Student: The target is a head-tail adaptor protein from Leptospira, possibly just one domain of it. Its sequence is: MVPFEILRPVYNVADSSLDEERSEHITIFAESWKPKTRIRNSDNGIAYTTIYAVILPNEDIRPTDLIKWPQGISKEDFAIRGRYLSILYFYPAPDANQNVHHIEIEG

The starting design is a helical minibinder of 63 residues: SAEVYARLVANHLRLVRRFEGDDLRYDAGRLSRQEYLERARRYGESTQRFIREAPRVIREAAQ

Backbone model:
């Protein structure tokens, strides 16, 4: 399993901007993550990249959390070139007994 | 048109705000983890539907 960095955001009420100082920086654990190439279903067919992750079932990941990107870089590098991605796909996948087996996210 | 797009965004924002309420209930202990994840799953499905439909609505409004 691998560490997976997220931000639990707090937003300013007046303008909905991110209040990073009050936001919570959280490390959870994933089975894996990888970039995926997607094709926008538009007239142009423009390609774009998302981050797909398989999160361990007991991790407190929420669909309103932000993914830190890139993963696996230092705090110093993240301060320079890091960014926050919205989770656009959130699926707690069941096992045969309908318990959560893993949580799939993409953002 | 900008008005059609604005309505689509407003509808999605209502769904977002509803789920923010579910986050608060979960933090307050008023939802079990199983209940919370089921609501999170439904929110994720709605978000995927919105993302799929928004480009089509924009194209149709521009015609």
């Amino acid at each position: 399993m691998v560490p997976f960095e997220i931000l639990r955001p707090v937003y300013n009420v007046a303008d909905s901007s991110l209040d990073e100082e009050r936001s919570e920086h959280i490390t959870i654990f994933a089975e894996s993550w990888k970039p995926k190439t997607r094709i926008r279903n538009s007239d142009n067919g423009i390609a774009y990249t998302t981050i797909y992750a398989v999160i361990l079932p007991n991790e407190d990941i929420r669909p309103t959390d932000l993914i830190k990107w890139p993963q696996g870089i230092s705090k110093e590098d993240f301060a320079i070139r890091g960014r926050y991605l919205s989770i656009l796909y959130f699926y707690p996948a069941p096992d045969a007994n309908q318990n959560v087996h893993h949580i799939e996210i993409e953002g | 048109s900008a008005e059609v797009y604005a309505r689509l965004v407003a509808n999605h924002l209502r769904l977002v705000r509803r789920f923010e309420g579910d986050d608060l209930r979960y933090d307050a202990g008023r939802l079990s983890r199983q209940e919370y994840l089921e609501r999170a799953r439904r929110y994720g499905e709605s978000t995927q539907r919105f993302i799929r439909e928004a480009p089509r609505v924009i194209r149709e409004a521009a015609q």

Where does it sit on the target?

Tutor: The site combines strand residues, notably Leu88 through Pro92, with a loop running from Pro57 to Thr64. All structures here, and all changes in binding, are computed predictions rather than measurements.

Student: The first candidate carries Y36Q. How does it compare with the starting design?

Tutor: Predicted binding is greatly reduced. Tyr36, on the binder's second helix, lies against the target's Arg62. The variant has no reliable placement, so its contacts are unknown, but glutamine probably cannot replace the broad face that an aromatic ring offers arginine.

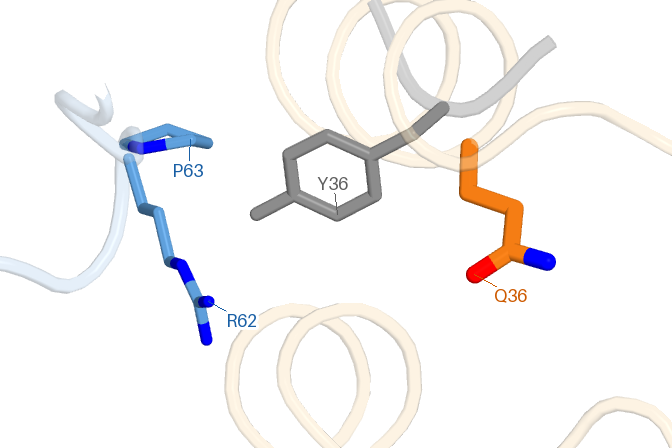
Y36Q, overlaid on the earlier pose near target Arg62 and Pro63, with the old side chain gray, the new one orange and target residues blue. In every panel, a dashed line is a polar contact in that particular model; the text follows the consensus of the predictions, so the two can differ.

Student: What about R33L, on the same helix?

Tutor: It ranks far worse. The binder's Arg33 hydrogen-bonds to the backbone of target Pro57 and Glu59 and rests against Asn58. Leucine's side chain cannot donate hydrogen bonds, which may be why the variant finds no convincing position on the target.

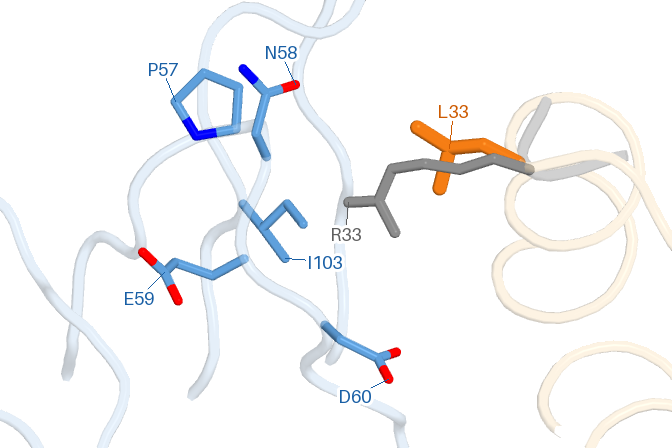
R33L, overlaid on the earlier pose beside target Pro57, Asn58 and Glu59.

Student: And F19W, on the first helix?

Tutor: That is predicted to be very harmful. Binder Phe19 sits against target Pro63 and Thr64. With tryptophan the arrangement of the complex is uncertain; the larger ring system may be too bulky for this spot.

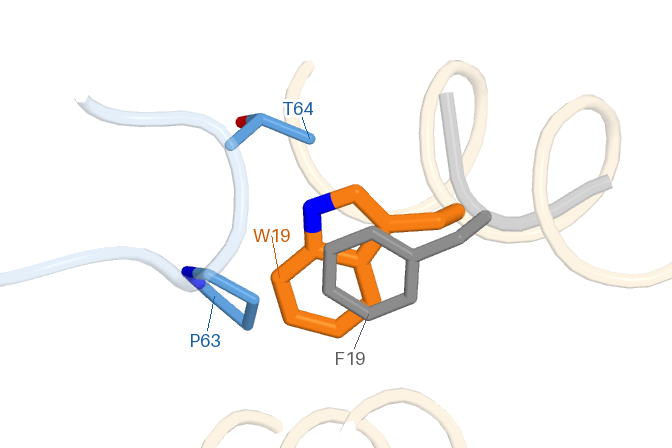
F19W beside target Pro63 and Thr64.

Student: How does D27G fare?

Tutor: Predicted binding is reduced. Asp27, on the binder's first helix, forms a salt bridge with target Arg62. Glycine removes the charge and tends to loosen helices. Either could matter, and the modelled complex is too uncertain to tell them apart.

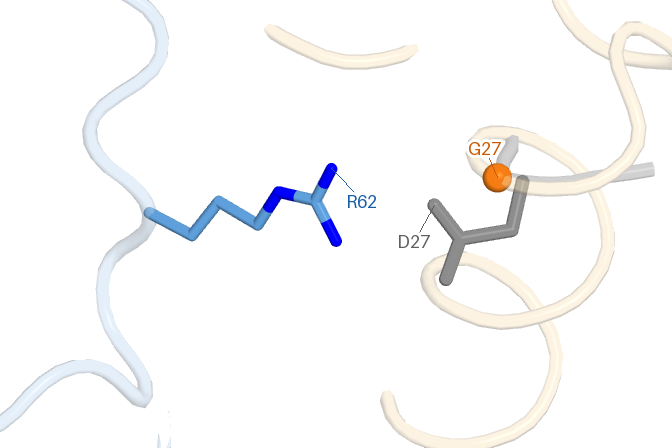
D27G near target Arg62.

Student: What does P55G do?

Tutor: It is predicted to boost binding, so this candidate becomes the current lead. Position 55, late in the binder's second helix, has no lasting contact with the target as either proline or glycine, so contacts don't explain the gain. Proline interrupts a helix's backbone hydrogen bonding, and removing it may relieve a distortion.

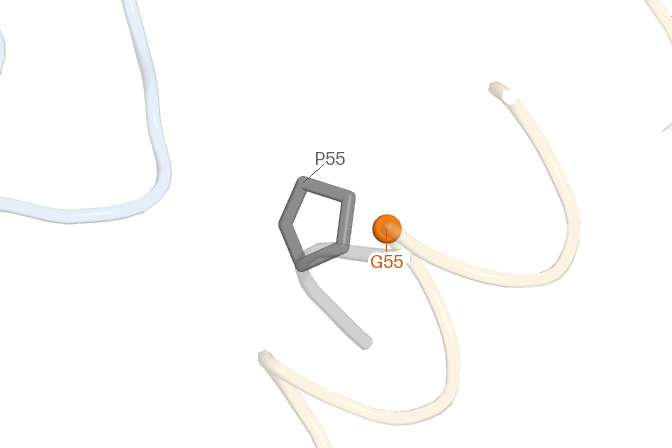
P55G, with no target residue close enough to be drawn.

Student: With Gly55 in place, what happens with R33S?

Tutor: The candidate ranks far below the current lead, and it has no dependable docking position. Serine can form hydrogen bonds, but it is probably much too short to reach the target backbone at Pro57 and Glu59 as arginine does.

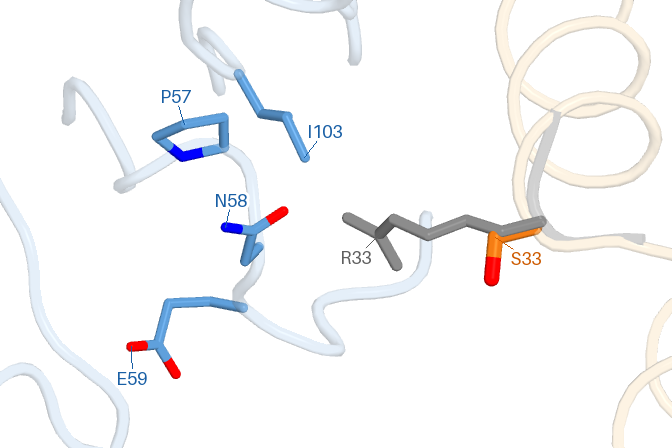
R33S, overlaid on the earlier pose next to target Pro57, Asn58 and Glu59.

Student: And V16T?

Tutor: Predicted binding is improved, and Thr16 joins Gly55 in the current lead. The mutation swaps a methyl group for a hydroxyl on the binder's first helix while keeping nearly the same shape. Neither residue holds a steady contact with the target, so the reason is unclear.

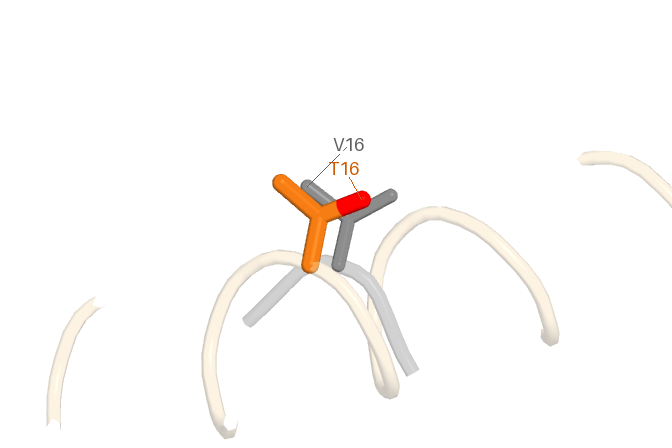
V16T, with no target residue near enough to show.

Student: What does F19W do in this background?

Tutor: It is again predicted to be strongly deleterious. Phenylalanine's fit against target Pro63 and Thr64 gives way to a complex that cannot be placed reliably. The same result in both backgrounds supports the idea that room here is limited.

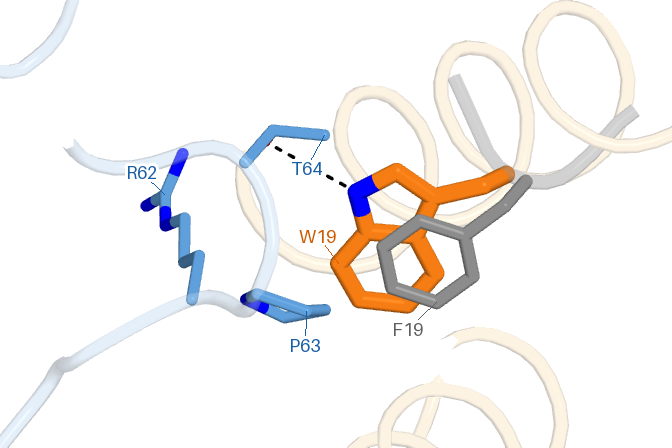
F19W with target Arg62, Pro63 and Thr64.

Student: How about A40K?

Tutor: It is predicted to diminish binding sharply. Ala40, on the binder's second helix, nestles against target Pro63 and Phe90. Lysine would push a long, charged side chain into that close, nonpolar contact. This is a likely cause, although the variant gives no trustworthy structure to confirm it.

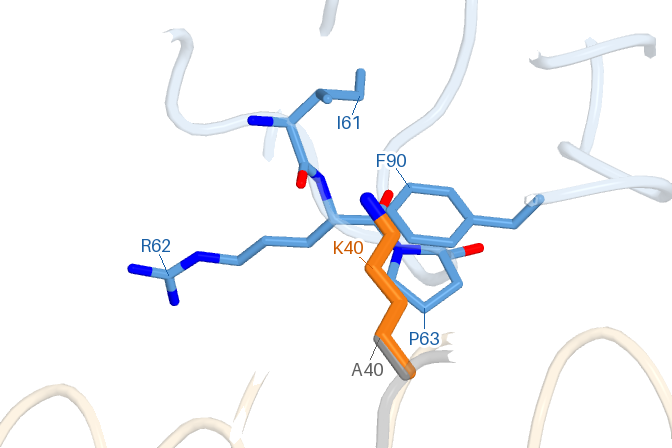
A40K, overlaid on the earlier pose among target Ile61, Arg62, Pro63 and Phe90.

Student: And its neighbor, with R41Q?

Tutor: That ranks worse. Binder Arg41 lies along target Tyr91 and Pro92, and glutamine touches the same residues. Farther along the helix, however, binder Thr47 loses contact with target Leu88. The shorter, neutral side chain may let the helix settle differently against the strand.

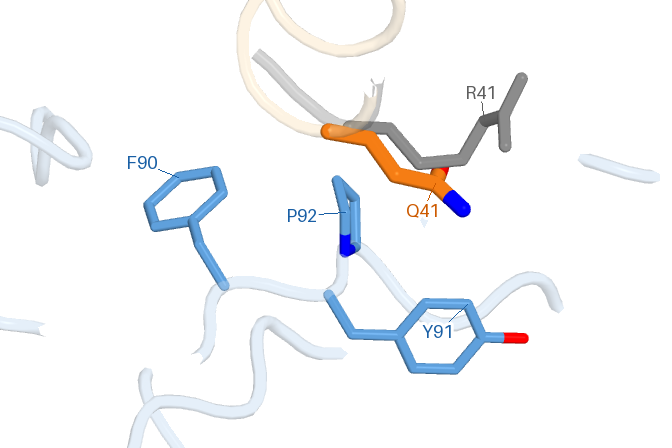
R41Q beside target Phe90, Tyr91 and Pro92.

Student: What is the outcome for D23P?

Tutor: Predicted binding is much reduced. Asp23, on the binder's first helix, hydrogen-bonds to target Thr64. Proline's side chain cannot make that bond, and it may also bend the helix. The variant's position on the target is left unresolved.

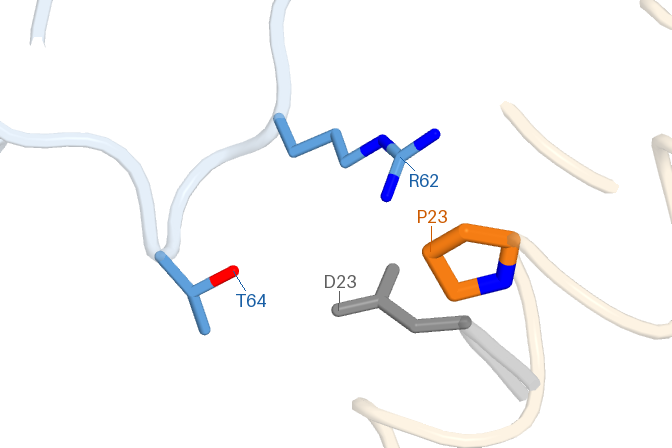
D23P near target Arg62 and Thr64.

Student: What about R33K?

Tutor: It is predicted to be very harmful. Lysine hydrogen-bonds to the target backbone at Pro57, Asn58 and Glu59. Elsewhere, binder Tyr26 gains contact with target Arg62 and binder Leu37 with target Val100, while binder Thr47 leaves target Leu88.

Student: So keeping the charge and the hydrogen bonds isn't enough?

Tutor: Apparently not, and the contacts alone don't account for so large a drop. Since leucine, serine and lysine all rank far worse, I infer that arginine's reach and flat guanidinium group suit this loop particularly well.

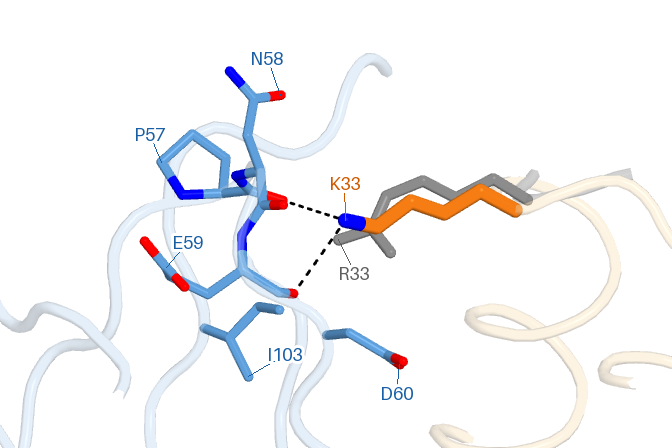
R33K beside target Pro57, Asn58, Glu59 and Asp60.

Student: How does F19L do?

Tutor: It is predicted to be beneficial, and Leu19 is carried into the current lead. Leucine keeps phenylalanine's contact with target Pro63 but gives up the one with Thr64. Together with the tryptophan results, this suggests that a compact hydrophobic side chain fits more comfortably than a large ring.

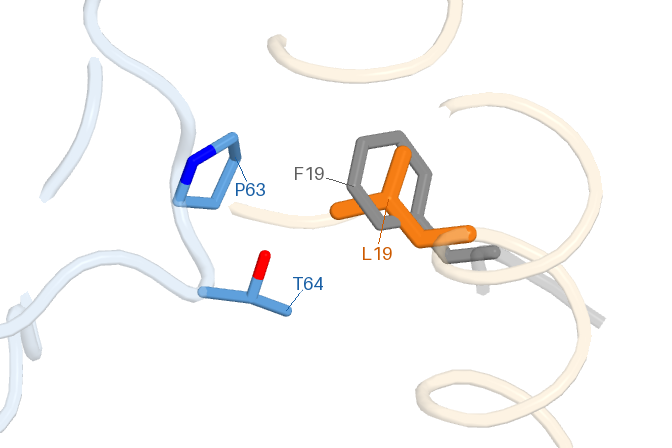
F19L next to target Pro63 and Thr64.

Student: And T16L?

Tutor: It ranks far worse. In the current lead, binder Thr16 just grazes target Thr64, whereas leucine makes no steady contact. Binder Leu19 now reaches Thr64, but binder Tyr43 loses target Pro63. Leucine is larger than both valine and threonine, so it may shift how the helices meet the loop.

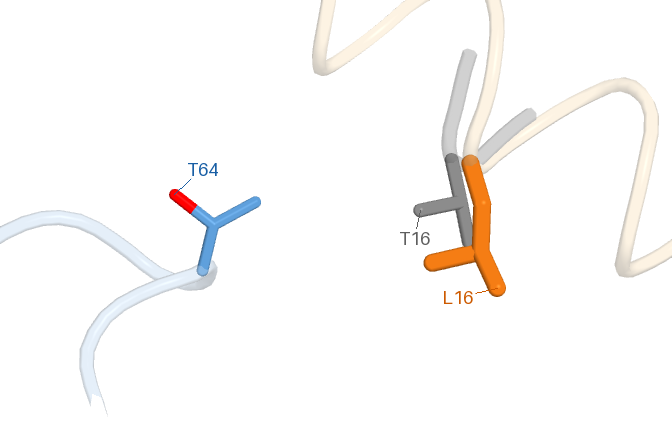
T16L near target Thr64.

Student: What does D23E give?

Tutor: Predicted binding is essentially unchanged, so the current lead keeps Asp23. Glutamate preserves the hydrogen bond to target Thr64 and also leans against Arg62. The position seems to tolerate the extra length, but the added contact brings no clear benefit.

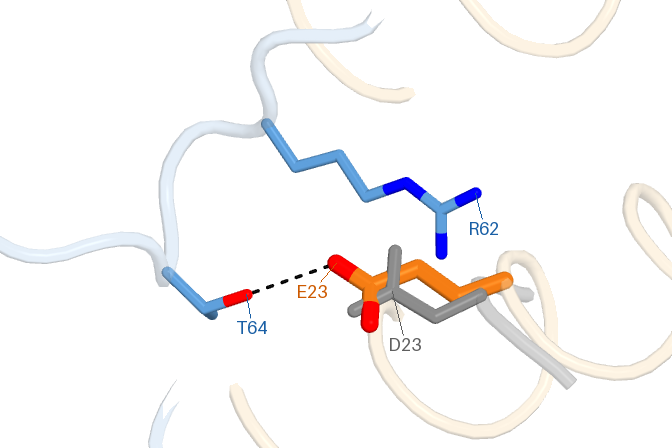
D23E with target Arg62 and Thr64.

Student: And Q48Y?

Tutor: It is predicted to diminish binding. Gln48, on the binder's second helix, hydrogen-bonds to the backbone of target Leu88 and rests against Tyr89. Tyrosine only brushes those residues. Binder Asp23 also loses its bond to target Thr64, and binder Thr47 its contact with Leu88. The rigid ring probably cannot meet the strand's backbone as the flexible amide does.

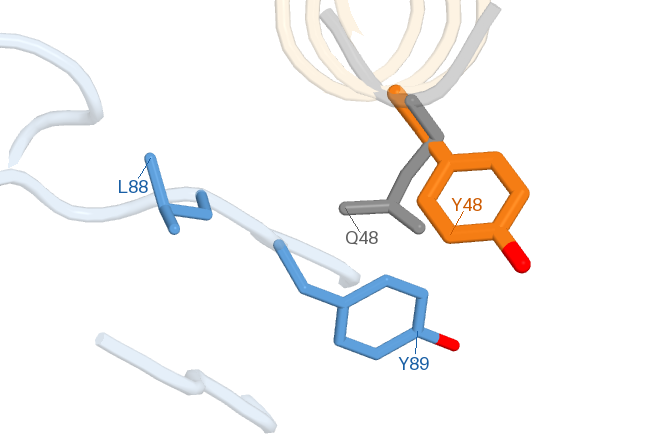
Q48Y beside target Leu88 and Tyr89.

Student: What happens with D23N?

Tutor: It ranks better and becomes the current lead. Asparagine keeps the hydrogen bond to target Thr64, so the contacts don't explain the gain. Aspartate, glutamate and asparagine all make this bond, which suggests that a polar group matters here and a negative charge is dispensable.

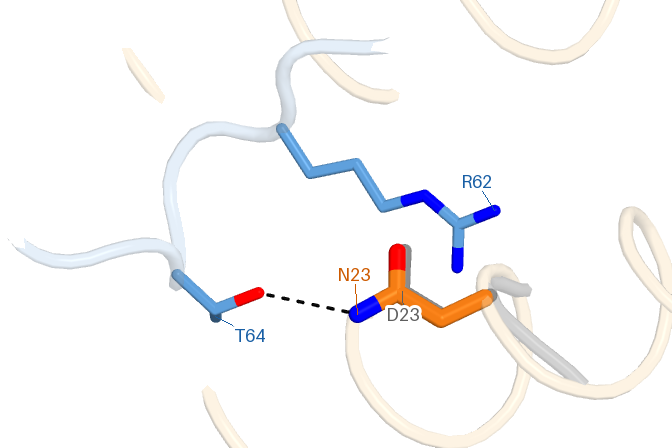
D23N near target Arg62 and Thr64.

Student: Which design is best overall?

Tutor: The one carrying V16T+F19L+D23N+P55G. It ranks far better than the starting design, and its interface is predicted with confidence. Its sequence is: SAEVYARLVANHLRLTRRLEGDNLRYDAGRLSRQEYLERARRYGESTQRFIREAGRVIREAAQ

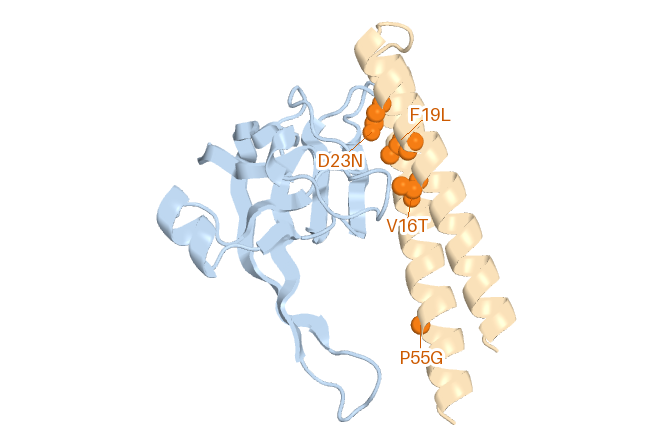
The final complex, with the target pale blue, the binder pale orange and the side chains that differ from the start as orange spheres.

Student: So what does this target want from a binder?

Tutor: At the target's loop, the predictions favor arginine at binder position 33 for the backbone of Pro57 and Glu59, and both Asp27 and aromatic Tyr36 for Arg62. Target Pro63 suits compact Leu19 and small Ala40, which also meets Phe90. Target Thr64 suits a hydrogen-bonding side chain at binder position 23, with asparagine preferred.

Along the strand, the predictions favor keeping binder Arg41 against Pro92 and the amide of Gln48 at the backbone of Leu88. Binder Leu37, Tyr43, Thr47 and Ile51 also line the interface, but no candidate varies them. Beyond the main contacts, threonine is favored at binder position 16, and glycine over proline at 55.

The predictions argue against extra bulk at binder positions 16, 19 and 40, proline at 23, glycine at 27 and tyrosine at 48. They also discourage giving up the ring of Tyr36 or replacing Arg33, even with lysine.